Researcher: This site on a CENP-V/GFA domain-containing protein from leotiomyceta is mostly loops, mixing acidic side chains, hydrophobic patches and exposed backbone. How does a helical minibinder of 72 residues satisfy all three?

The target is: MANKLPREDSVVVDIKDGILFGPTAKRPLGENEYLGSCHCNSVTWIAKLDVAEHVLCHCRTCQQLGGGPYSCNQIVPKEALKILTGSPKVYTYTGASGKPVQCFYCGNCTSHIYHYQAVMPDKIIIRTLLLNGGPEMPATGEIFGEGRLNWVRELQENLTNGTKKSK

The starting binder is: QTLEEMKAELDRLAEALKGYARGEISELERIRAQNAGQTVLVRLQRFYKENGLDMAEFKKLQRKFVEAANAQ

Modeller: We can compare each candidate with the parent, meaning the best design so far. All structures and outcomes here are computed, with no experiment behind them. Residues are the binder's unless I assign them to the target.

Researcher: Does Q34→M enhance affinity over the start?

Modeller: Yes, predicted affinity is greatly enhanced, and this becomes the parent. Q34, on helix 2, only grazes the target, whereas methionine rests against target L35, plausibly a better match for that nonpolar side chain. The pose also shifts: Q38 and T39 gain hydrogen bonds to the target backbone at L35 and G133, while R30 and N35 lose bonds to target A25 and N132.

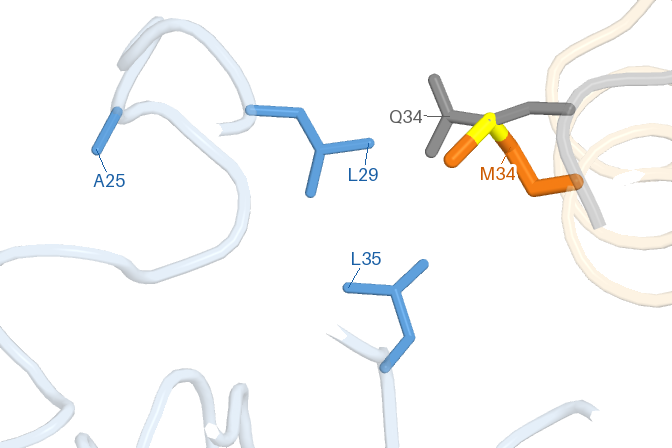
Q34→M near target A25, L29 and L35, with the old side chain gray, the new one orange and target residues blue. Only one of the repeated predictions is pictured each time, with dashes for its possible hydrogen bonds; the text goes by what most predictions agree on, which may be fewer bonds.

Researcher: Should Q38→A + K49→R + K59→R + R63→N go into affinity maturation?

Modeller: No, they severely undermine predicted binding, and no reliable pose emerges. In the parent, Q38 hydrogen-bonds to target N132 and the backbone of target E33 and L35, while R63 pairs with target E31. Alanine cannot make those bonds and asparagine has no charge, though neither mutation is isolated here.

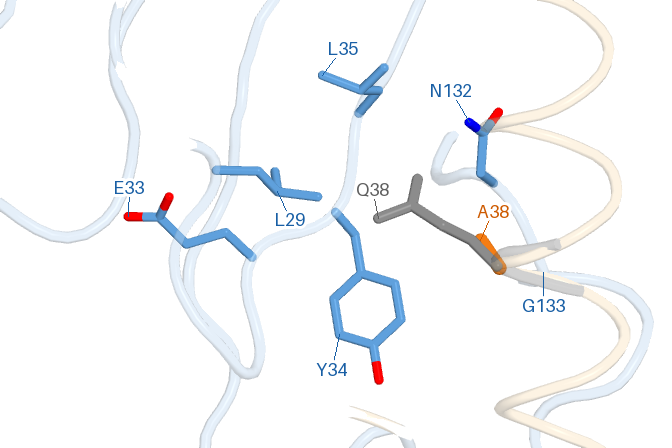
Q38→A laid onto the parent's pose, near target E33, Y34, L35 and N132.

Researcher: Is binding better after R63→V alone?

Modeller: No, it is predicted to be far worse. This helix 3 arginine forms a salt bridge with target E31, which the short, neutral valine hardly reaches. Losing that charge pair is the likely cause, although T39 also slips off target E136.

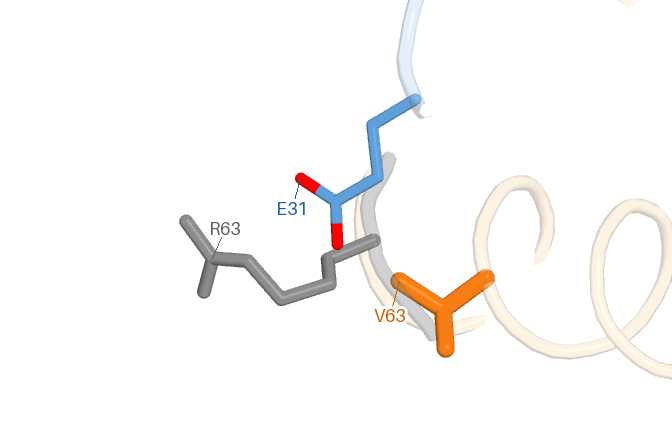
R63→V beside target E31.

Researcher: Is G19→A + L28→F predicted to strengthen or weaken binding?

Modeller: It is predicted to strengthen it, so both carry forward. Neither position holds a steady target contact before or after, so contacts don't explain the gain. Alanine may stabilize helix 1 better than glycine, but F28 on helix 2 could also matter.

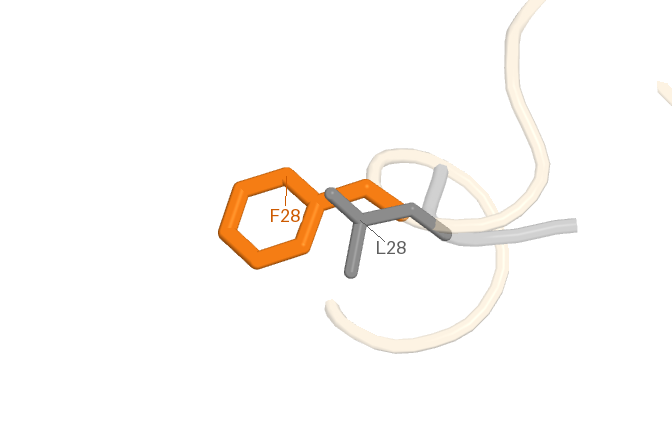
L28→F, with no target residue close enough to draw.

Researcher: Does M34→P + Q38→A + T39→E + V42→R enhance affinity?

Modeller: No, expected affinity is sharply diminished, with no trustworthy pose. Proline can disrupt helix 2, and alanine removes Q38's hydrogen bonds. Glutamate at 39 would face the acidic target E136, and arginine would crowd the spot where V42 nestles against target Y34 and M137. Any of these could contribute.

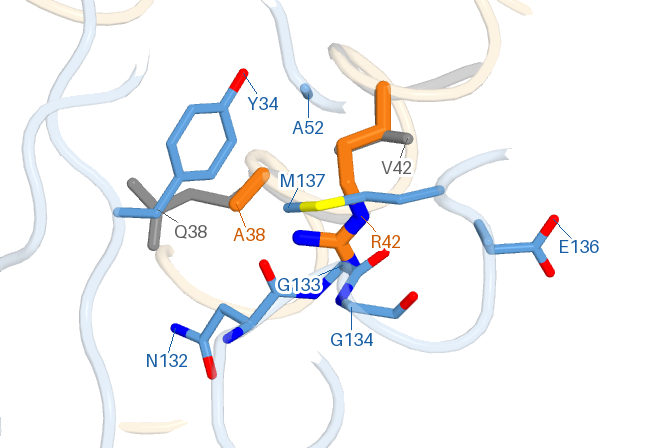
V42→R and Q38→A laid onto the parent's pose, near target Y34, N132, E136 and M137.

Researcher: Should N35→Q go into maturation?

Modeller: It's optional, as predicted binding is about the same, and the parent stays. Both amides lie against target N132, so the extra methylene seems to add little. T39 loses its contact with target E136 at no evident cost.

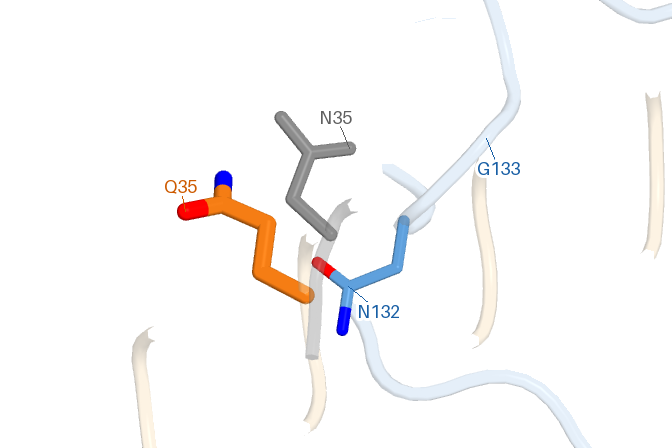
N35→Q beside target N132 and G133.

Researcher: Is binding better after V40→A + A71→L?

Modeller: No, modelled binding is worse. Neither position, on helices 2 and 3 respectively, engages the target steadily in either form. V66 even gains a contact with target E31, so the contacts leave this decline unexplained.

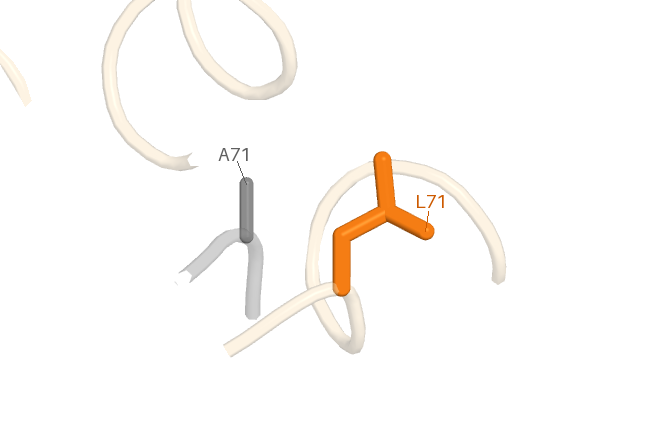
A71→L, with no target residue near enough to show.

Researcher: Does R30→Y + N35→L + R46→M + K49→Q strengthen or weaken binding?

Modeller: It is predicted to weaken it greatly, leaving the pose uncertain. The parent's N35 touches target N132, R46 leans on target P138, and K49 pairs with target E53, while R30 has no stable partner. Removing three positive charges from helix 2 may suit this acidic site poorly.

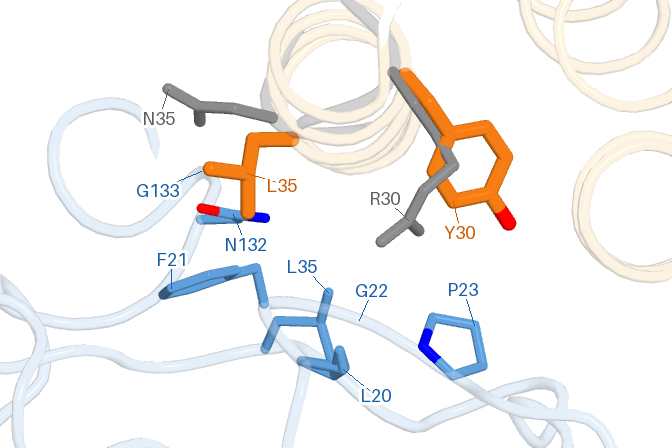
N35→L and R30→Y laid onto the parent's pose, near target L20, F21, L35 and N132.

Researcher: Does Q38→A + N70→Q enhance affinity?

Modeller: No, computed affinity falls steeply, and the binder cannot be placed reliably. Besides removing Q38's bonds, this lengthens N70 on helix 3, which sits against target P28 and hydrogen-bonds to the backbone of target L29. Such bonds need precise geometry, so either mutation could be responsible.

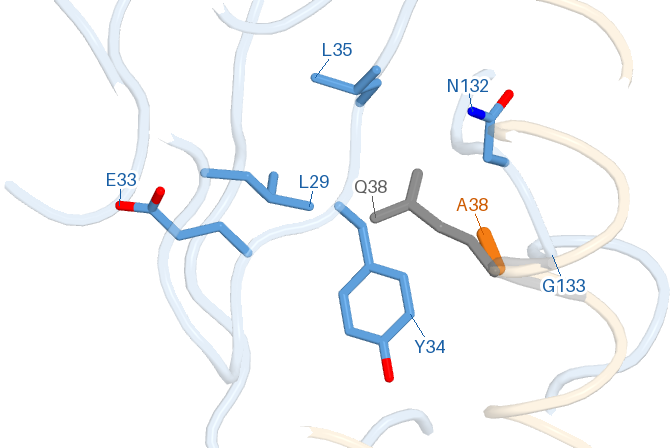
Q38→A overlaid on the parent's pose, beside target E33, L35 and N132.

Researcher: Should R46→Q + R63→H go forward?

Modeller: No, predicted binding suffers badly. Glutamine still rests on target P138, and histidine hydrogen-bonds to target E31, which R63 lies against in this parent. However, Q45 loses its bond to the backbone of target A52. Histidine is mostly neutral, so the loss of two positive charges may also matter.

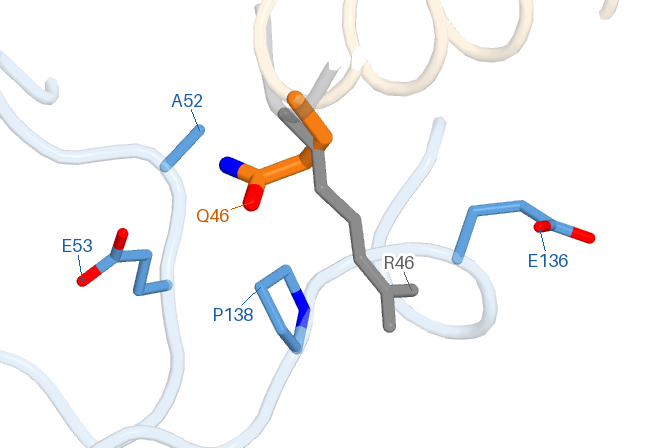
R46→Q near target A52, E53, E136 and P138.

Researcher: Is binding better after L13→A + N35→Q + V40→A + K49→R?

Modeller: Yes, it is predicted to be better, and all four enter the parent. Position 49 trades a salt bridge with target E53 for packing against target V51. Position 35 stays against target N132, and positions 13 and 40 have no lasting target contact. No single mutation can take the credit: N35→Q is neutral alone, and V40→A and K49→R also appear in losing candidates.

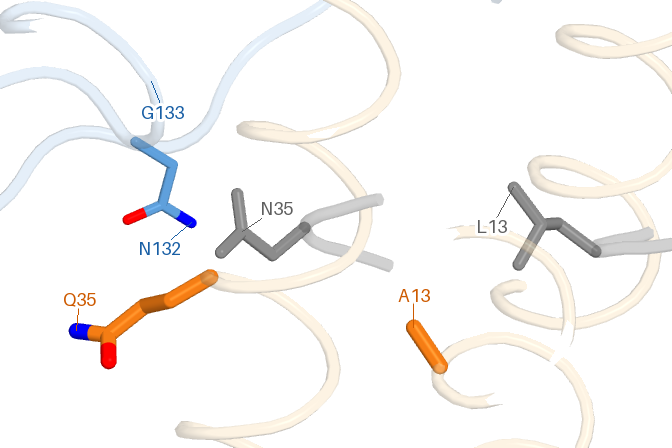
N35→Q and L13→A, with target N132 and G133.

Researcher: Does F28→I + R43→F + R46→W + F65→M strengthen or weaken binding?

Modeller: It is expected to weaken it greatly, and no dependable pose remains. R43 and R46 both form salt bridges with target E136 in this parent, which aromatic rings cannot replace. F28 and F65 only brush the target, making the arginines the likelier explanation, though an unproven one.

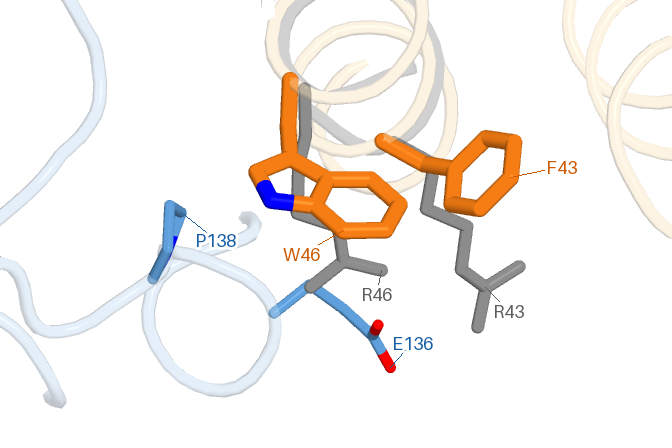
R46→W and R43→F laid onto the parent's pose, near target E136 and P138.

Researcher: Does E27→D + T39→L + R63→S + N70→H enhance affinity?

Modeller: No, predicted affinity is much diminished, and the pose is unresolved. Leucine lacks the hydroxyl that T39 offers the backbone of target G133, and serine cannot form a salt bridge with target E31. The contacts of E27 with target F21 and N70 with target L29 may suffer too.

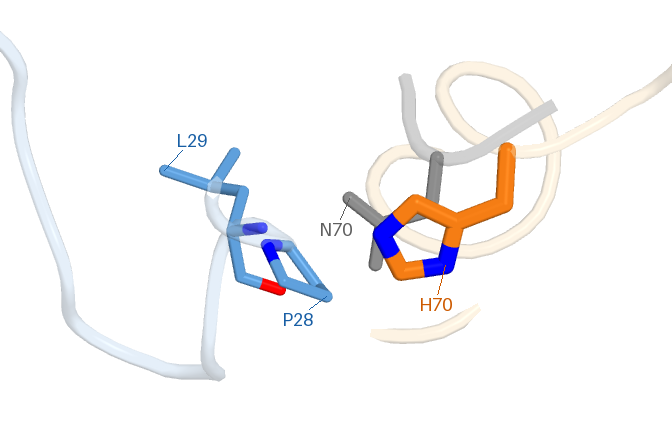
N70→H laid onto the parent's pose, beside target P28 and L29.

Researcher: Should M34→Y + Q38→A go into maturation?

Modeller: No, modelled binding drops sharply, with no convincing placement. A rigid tyrosine may fit target L35 less well than flexible methionine, and Q38's hydrogen bonds are again removed. Every candidate with Q38→A fares badly, though always alongside other mutations.

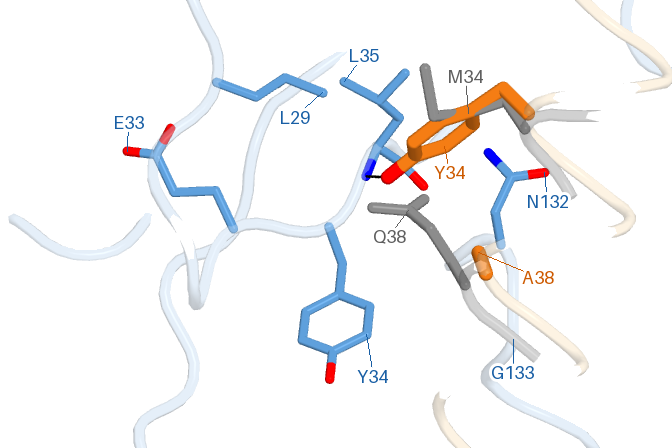
Q38→A and M34→Y near target L29, E33, L35 and N132.

Researcher: Is binding better after I31→Q + N70→D?

Modeller: No, it is predicted to be far worse, and the contacts don't readily say why. I31 skims target L20, whereas glutamine bonds to the backbone of target G22. Aspartate keeps N70's contacts, although Q62 comes away from target E31. Extra negative charge near an acidic surface is one possible cost.

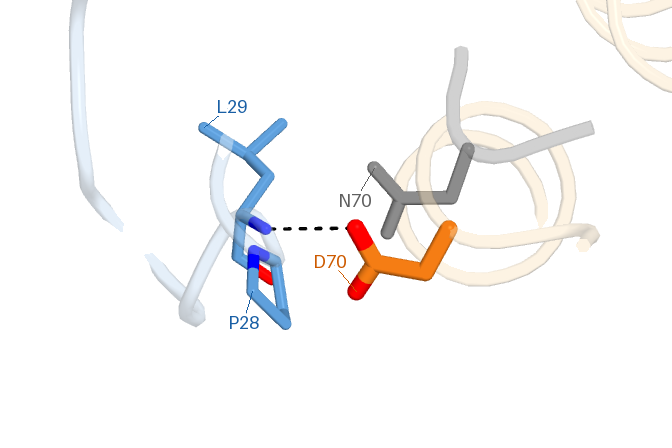
N70→D beside target P28 and L29.

Researcher: Does E27→D + F28→L + Q38→H + T39→A strengthen or weaken binding?

Modeller: It is predicted to weaken it greatly. Histidine keeps the bond to the backbone of target E33 but loses those to target L35 and N132. Alanine gives up the bond to target G133, position 27 leaves target F21, and R46 disengages from target E136. Position 28 has little contact to lose, so the thinner polar network seems the likelier cause.

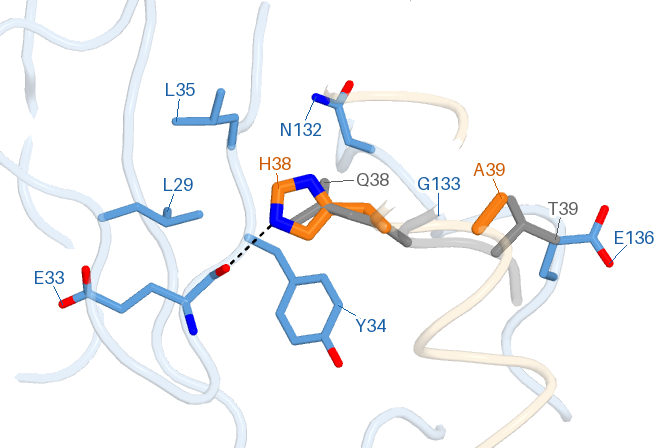
Q38→H and T39→A near target E33, L35, N132, G133 and E136.

Researcher: Does V66→L enhance affinity?

Modeller: No, computed affinity is diminished. V66 on helix 3 rests against target L29, and leucine keeps that contact while also reaching target E31. Added nonpolar bulk may be unwelcome beside R63's charged partner.

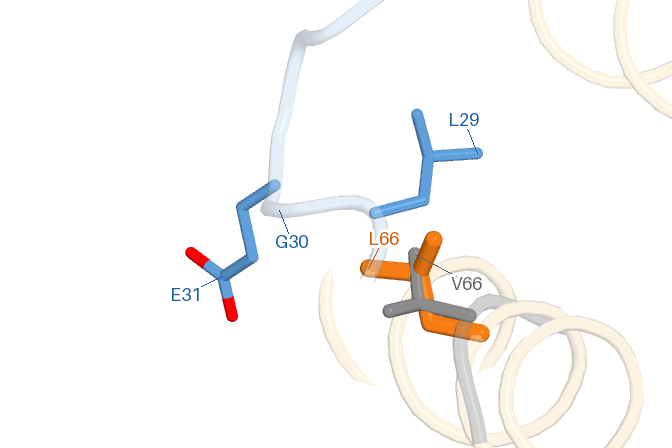
V66→L near target L29, G30 and E31.

Researcher: Which design is best overall?

Modeller: The one carrying L13→A + G19→A + L28→F + Q34→M + N35→Q + V40→A + K49→R. It is predicted to bind far better than the start, with a confidently modelled interface.

Its sequence is: QTLEEMKAELDRAAEALKAYARGEISEFERIRAMQAGQTALVRLQRFYRENGLDMAEFKKLQRKFVEAANAQ

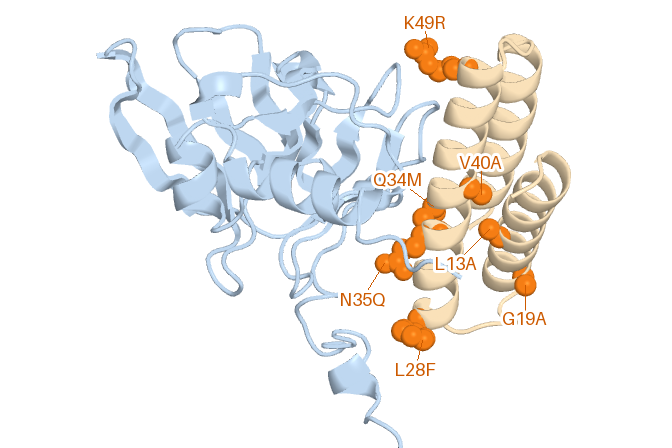
The whole final complex, with the target pale blue, the binder pale orange and side chains that differ from the start as orange spheres.

Researcher: What does this target want from a binder?

Modeller: On helix 2, the predictions favor a flexible hydrophobe at 34 against target L35, glutamine at 38 and threonine at 39 bonding to the target backbone, and a compact valine at 42 against target Y34 and M137. On helix 3, they favor valine at 66 and a neutral asparagine at 70 along target L29. Arginines meet the acids, with 43 and 46 at target E136 and 63 at target E31.

Single mutations support the choices at 34, 63 and 66, while the rest are inferred from contacts and combined mutations. The predictions argue against neutralizing those arginines, replacing the side chains at 38, 39 and 70 that bond to backbone, or adding bulk at 66 just to gain contact.